# A minibinder on the surface of a ribonuclease LE-like protein

The surface we are looking at belongs to the extracellular ribonuclease LE-like protein of Leptotrombidium deliense. It mixes aromatic side chains with histidines and charged groups, and a 75-residue minibinder covers it mainly with its first and fourth helices and nearby loops.

Target: MSFIKSVLFVVLLNLIYTESIPCNQQSLKRKYDFLLLAIQWTPGLCYASAKCGKYKEEFSIHGLWPENVKKDDHVEFCCEENLNLASLQPTTFKRHESRFAQWSASHMNNTEFWTHEWKKHGTCASSTPQLNGQQKYFSTALQLFKNLQLQRIFSDAKIAAGQLGSNSEYNLDIVKQVIKSKIGKKVQFVCRIEDSISKTPFLSEIYVCYDAKTMNVIDCPDYDKCRGRKAHFLKAQ

Starting binder: MRRLLSRKSSRWFLDFVRRHGGRRPARVLRRALRRSRRRGRGVSRRDVRRVRRALRAAGRYTAMIEFFLRELLRE

The two are predicted to dock like this:
Amino acid sequence: MSFIKSVLFVVLLNLIYTESIPCNQQSLKRKYDFLLLAIQWTPGLCYASAKCGKYKEEFSIHGLWPENVKKDDHVEFCCEENLNLASLQPTTFKRHESRFAQWSASHMNNTEFWTHEWKKHGTCASSTPQLNGQQKYFSTALQLFKNLQLQRIFSDAKIAAGQLGSNSEYNLDIVKQVIKSKIGKKVQFVCRIEDSISKTPFLSEIYVCYDAKTMNVIDCPDYDKCRGRKAHFLKAQ
Amino acid sequence: MRRLLSRKSSRWFLDFVRRHGGRRPARVLRRALRRSRRRGRGVSRRDVRRVRRALRAAGRYTAMIEFFLRELLRE
């Protein structure tokens, strides 16, 4: 009985202590295999969809995700903490919020999206010093995105967005090699599949992967969600 | 193959749809998540269509909800 009471007391103290400390401190020991920067191409996601509203013809940041190589080993929602948008906005986030994925809804809808990215992914990233806390998490994601110069890579290789039924179709292996020739590592693609509109899917995201300790680009795991070898790289409508 | 959502992600999606879509679309999503867990696989395309239909019937189908519903189709 004394041993059981001692164990229960230690467990209770542990639970109380964990819940009272800041999220970025609670997650310092959380481990993961790599970081995945998810980059959105909104025209591909939103083609022929009234649900998307107005959007710009540019790449934007979906999120930065701590990940494990094993599919079933989720790294998500590591502690409860709301995004404190007011503490971010006067410095990093307000000046550059257009670089993050946006929706045509009010600022509250964008706030819900960015809060989700923080709660699901950012709360798990504190063991990487450059990602420890909300301000560092978003500013480092922005820095990684800017350093890639993905739009420049596409334009230099003459990979231009096109209209469906004209010059929008690209070989994904070629696009992947173009990107690899500039950043040195293999990226992965995500496509929207809409057979009622086109047999060829729409390029909607690009994943770029980073070593969690060095923050250097690494090969992404083979993860493509594109059917076939081709995709449409679509202009904004 | 769409992967099975974590328990925490499932809870988040239920709460999200309840807050923005209402109780009826959330009930439809709960059933879809239960089917997904019983099969050990991600939410089916048919079940995502059921959730979309419930949201349309409630007048709550928006671009933000559609964006997050597409996560259910990720692998």

Every complex here is a model, and every binding outcome is a prediction drawn from those models. Each step mutates the template, our best design so far, and only an improvement replaces it.

## Helix 4 and its aromatic partners

We begin with F67D. The binder's Phe67 nestles among the target's Leu45, His62, Trp103 and Phe113. Predicted binding is sharply reduced, and the model finds no reliable placement for the binder. Burying a negative charge among these largely nonpolar neighbors is probably costly.

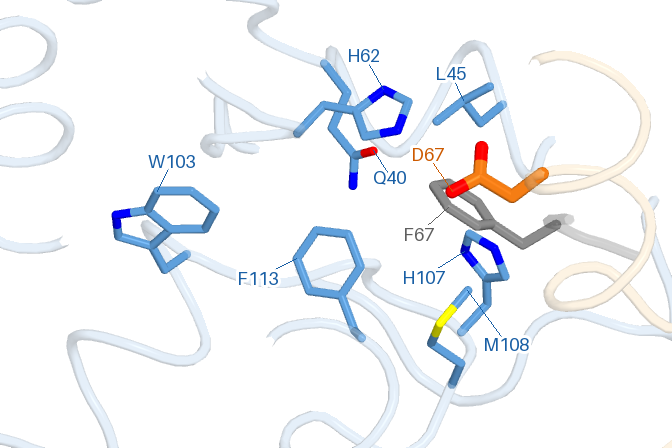
F67D among target Leu45, His62, Trp103 and Phe113, with the old side chain gray, the new one orange and target residues blue. Each close-up shows one of several predicted models, with close polar atoms joined by dashes; a bond that most other predictions lack is treated as absent in the text.

Next come S9L, F68Y and R70Q. The binder's Ser9 hydrogen-bonds to target Glu76, Phe68 rests against Phe113 and His116, and Arg70 lies along Leu45, bonding to its backbone. The trio is predicted to impair binding severely, leaving the pose uncertain. Leucine cannot make serine's hydrogen bond, but any of the mutations could be responsible.

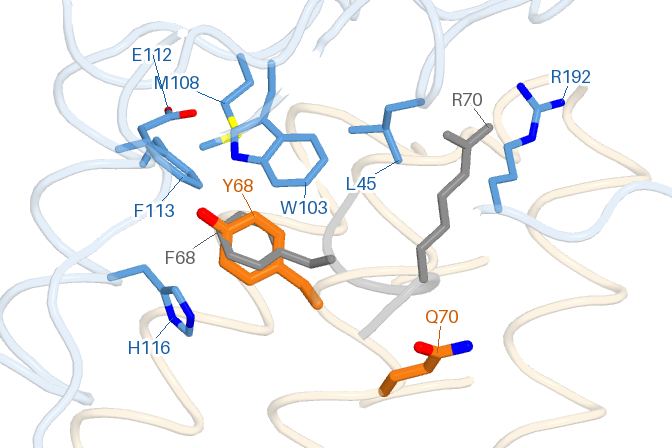
F68Y and R70Q near target Leu45, Phe113, His116 and Arg192.

Now take S9W, M64A and E75K. Ser9 has its bond to Glu76, Met64 touches target Asn109, and Glu75 grazes target Lys225. This combination is predicted to be very harmful, again with no dependable pose. Losing the serine hydroxyl is one candidate explanation, alongside a shortened side chain and a reversed charge.

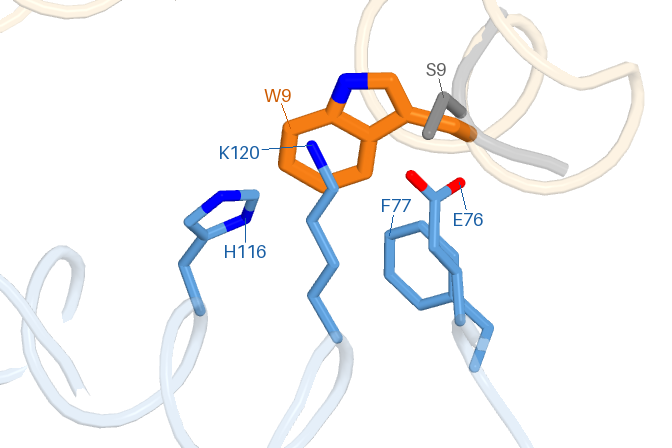
S9W, laid onto the earlier pose, near target Glu76, Phe77, His116 and Lys120.

R70D and R74V replace the binder arginines that contact target Leu45 and Trp65, respectively. Predicted binding is reduced. Asp70 finds no lasting partner, and Val74 only brushes Lys225. Both arginines sat near positive target residues, so their reach may have been worth more than that repulsion cost. We still have our starting template.

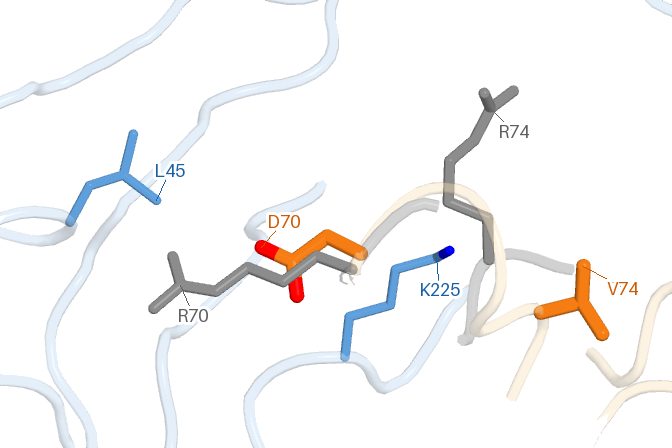
R70D and R74V with target Leu45 and Lys225, the old binder laid onto the new pose.

## The N-terminal loop and helix 1

L5I changes a binder loop residue that just skims target His74. Predicted binding is improved, and Ile5 enters the template. Its contact is as faint as leucine's, so the contacts do not explain the gain.

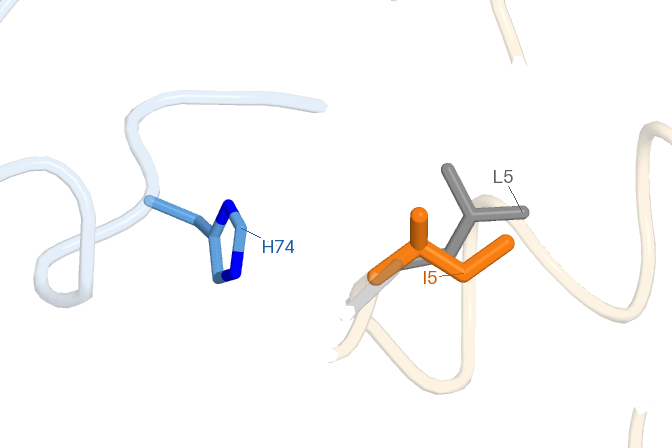
L5I beside target His74.

We then try I5G, Y61A and F68N. Ile5 skims His74, Tyr61 has no consistent partner in this template, and Phe68 leans on target His116. The set is predicted to destabilize the complex greatly, and no clear pose emerges. Losing the ring at 68 or loosening the loop with glycine could each contribute.

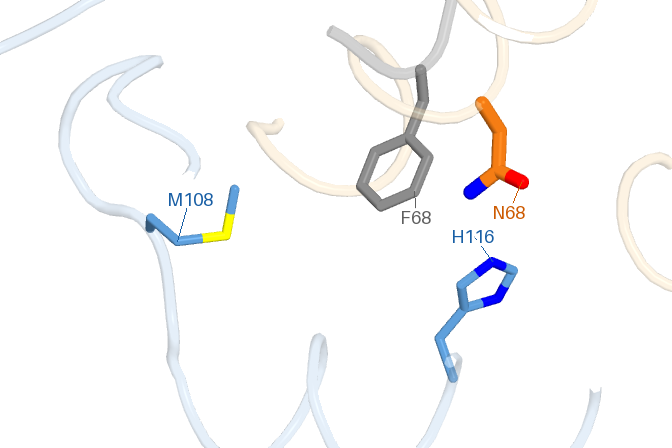
F68N near target Met108 and His116.

K8R alters helix 1, where the binder's Lys8 lies against target Phe77 and hydrogen-bonds to its backbone. Predicted binding falls steeply. Arg8 keeps both interactions, while Ser9 trades Glu76 for target Lys120 and Arg70 gains a bond to the backbone of Cys191. The contacts offer no clear reason for so large a drop.

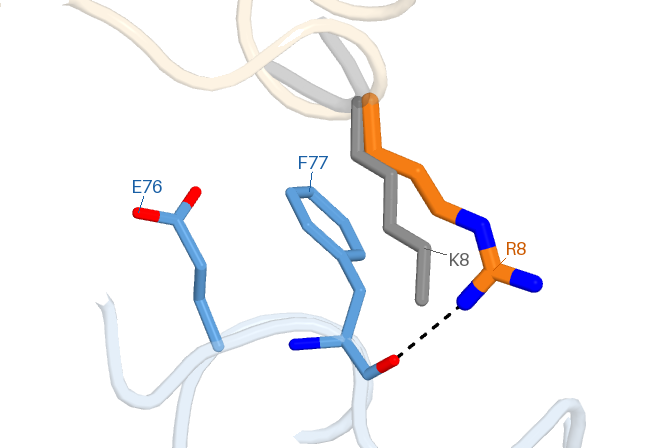
K8R beside target Glu76 and Phe77.

## Where helices 1 and 4 meet the target

Consider W12E, F67S and R70H. The binder's Trp12 contacts target Phe77 and His116, hydrogen-bonding to the latter. Phe67 touches Leu45, His62 and Trp103, and Arg70 lies against Leu45 and the like-charged Arg192. Together they are predicted to improve binding, and all join the template.

The binder shifts. Glu12 retains the Phe77 contact and the His116 bond, and Ser67 touches Trp103. His70 settles against Leu45, Val190, Arg192 and Glu205 and hydrogen-bonds to Ser204, while the binder's Arg52 and Arg56 gain salt bridges to Glu194. Histidine plausibly suits Arg192 better than another positive charge does, and serine avoids the charge aspartate brought to 67, though no mutation can take the credit alone.

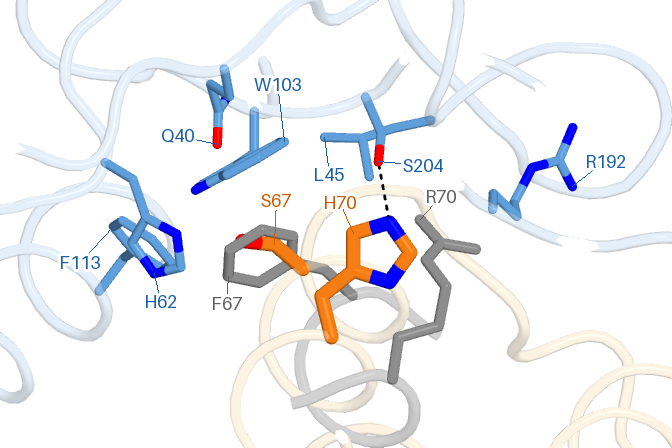
F67S and R70H among target Leu45, His62, Trp103, Arg192 and Ser204.

With H20R we replace a helix 1 histidine that hydrogen-bonds to target Glu112. The change is predicted to be strongly harmful. Arg20 does form a salt bridge with Glu112, but the binder's His70 loses its close fit against Ser204. Perhaps the longer side chain disturbs how the whole binder sits.

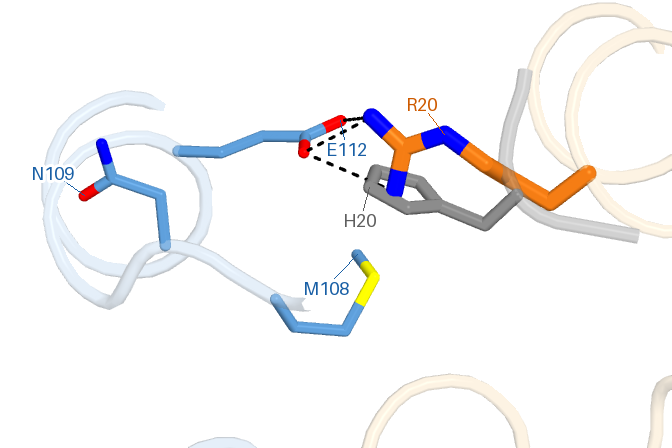
H20R near target Met108, Asn109 and Glu112.

## The flanking loops and the strand surface

S6P changes the binder serine that touches target His74 and hydrogen-bonds to Glu76. Predicted binding is greatly reduced, with no trustworthy pose. Proline has no hydroxyl to offer Glu76 and also constrains the backbone, either of which could unseat this loop.

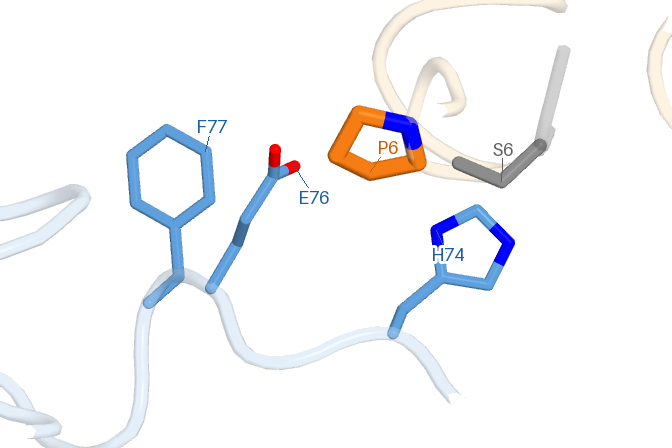
S6P near target His74, Glu76 and Phe77.

Next are Y61W, F68Y and H70R. The binder's Tyr61 now touches target Ala50 and pairs backbones with Lys51, Phe68 meets Phe113 and His116, and His70 occupies the strand surface around Ser204. The mutations are predicted to destabilize the complex severely, leaving its arrangement unresolved. Arginine may restore repulsion with Arg192, or the enlarged aromatics may fit poorly.

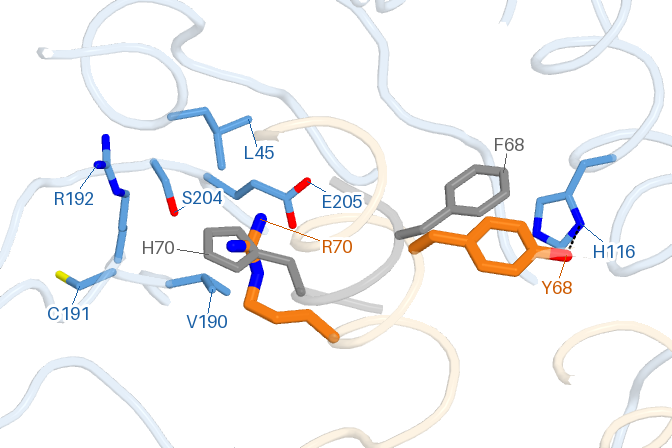
F68Y and H70R near target Leu45, His116, Arg192 and Ser204.

E12G and E66Y remove binder glutamates: Glu12 contacts target Phe77 and His116, and Glu66 lies against Leu45 and Arg192. The pair is predicted to impair binding badly, and the binder's position becomes uncertain. Glycine may weaken helix 1, while tyrosine gives up a negative charge beside Arg192.

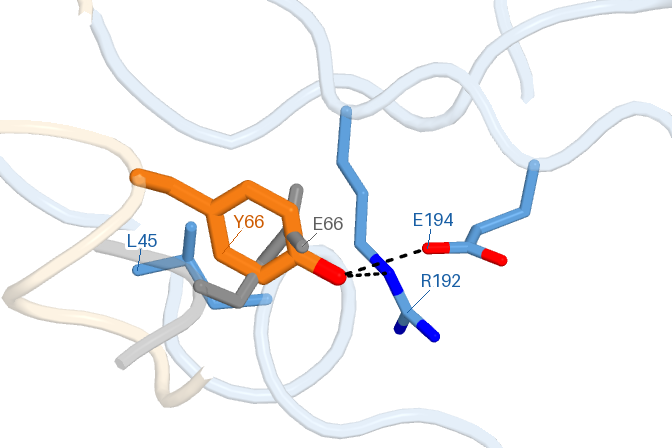
E66Y near target Leu45, Arg192 and Glu194.

## Around Phe77 and His116

Now we pair K8R with L72F. The binder's Lys8 rests on target Phe77, and Leu72, in helix 4, has no regular partner. This is predicted to stabilize the complex, and both mutations are kept. Arg8 stays on Phe77 and adds a salt bridge to Glu80. Phe72 reaches His116 and Lys120, and the neighboring Glu71 gains contact with His62 and His121. Since K8R alone fared poorly on an earlier template, the gain may reflect the new ring, the shifted pose, or both.

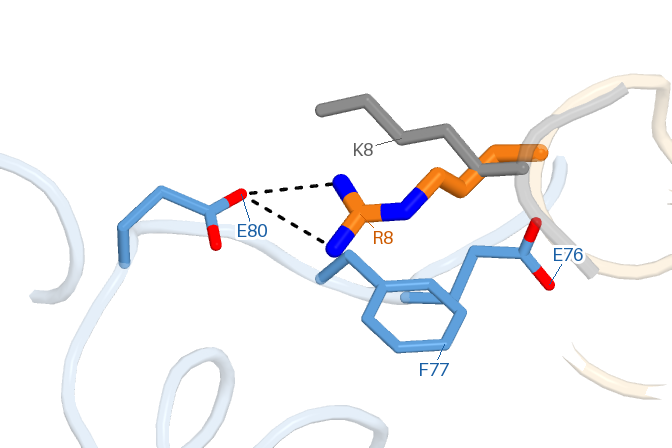
K8R near target Glu76, Phe77 and Glu80.

## The loop on His74, and helix 3

S6N returns to the binder serine that contacts target His74 and Glu76. Predicted binding is much reduced. Asn6 still touches His74 but loses the Glu76 hydrogen bond, and the binder's His70 slips off Glu205. Taken with proline, this suggests that serine's short hydroxyl is well placed for Glu76.

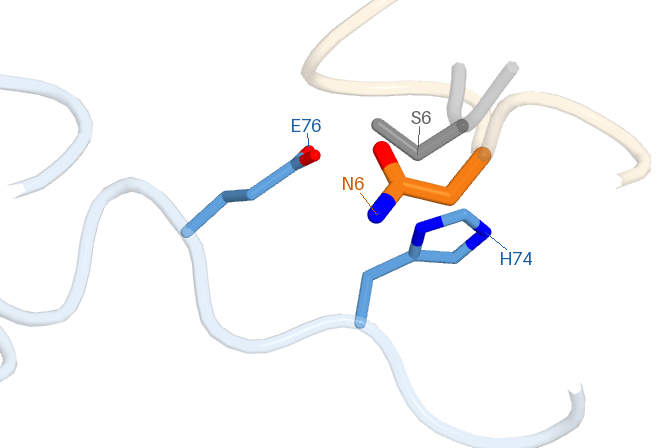
S6N beside target His74 and Glu76.

R45D reverses a charge in binder helix 3, where Arg45 sits close to target Arg227. It is predicted to be helpful, and we keep it. Asp45 makes no persistent contact, so relief of repulsion is the likely benefit. Elsewhere, the binder's Arg3 and Leu4 gain hydrogen bonds to target Lys71 and Asp72, and Glu75 meets Lys225 as Arg74 loses its bond there.

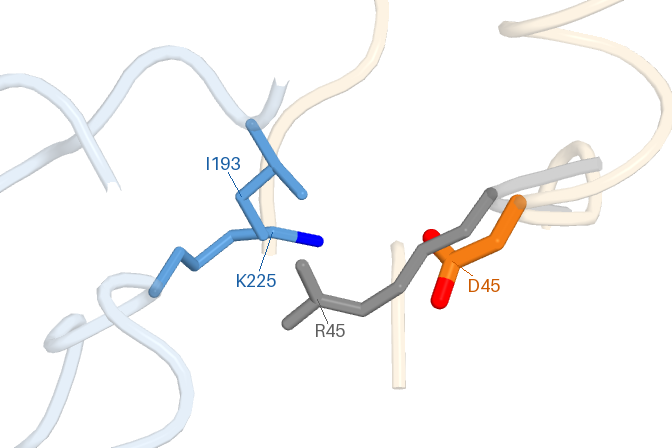
R45D with target Ile193 and Lys225.

## What this target wants

The best design carries L5I, K8R, W12E, R45D, F67S, R70H and L72F. Its predicted binding is far better than the starting binder's, and its interface is modeled with confidence.

Final binder: MRRLISRRSSREFLDFVRRHGGRRPARVLRRALRRSRRRGRGVSDRDVRRVRRALRAAGRYTAMIESFLHEFLRE

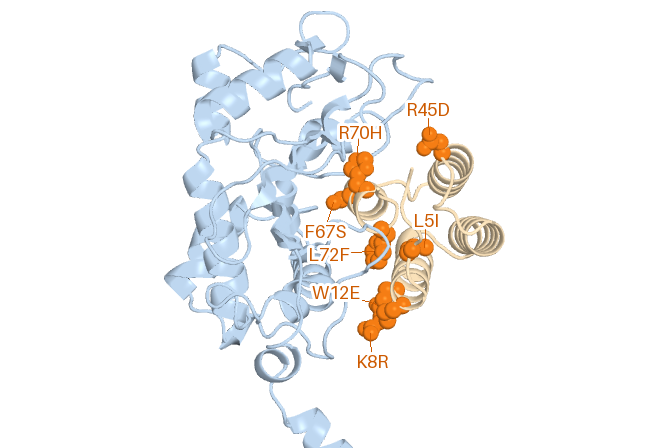
The final complex, with the target pale blue, the binder pale orange and side chains that differ from the start as orange spheres.

The predictions favor an interface carried by helix 4. Met64, Phe68 and Phe72 supply nonpolar bulk along the target's Trp103, Phe113 and His116. A small, neutral Ser67 hydrogen-bonds to Gln40 and His62, His70 bonds to Ser204, and Glu71 engages the target's histidines and Lys120. Much of this support comes from combined mutations and modeled contacts, so individual contributions remain uncertain.

Around that core, the models favor binder serines at 6 and 9 for target Glu76, arginine at 8 for Glu80 in this setting, histidine at 20 for Glu112, and arginines at 52 and 56 for Glu194. They argue against aspartate at 67, proline or asparagine at 6, arginine at 20 and a positive charge at 45. Replacing Ser9 or Phe68 also looks risky, though each was only changed alongside other residues.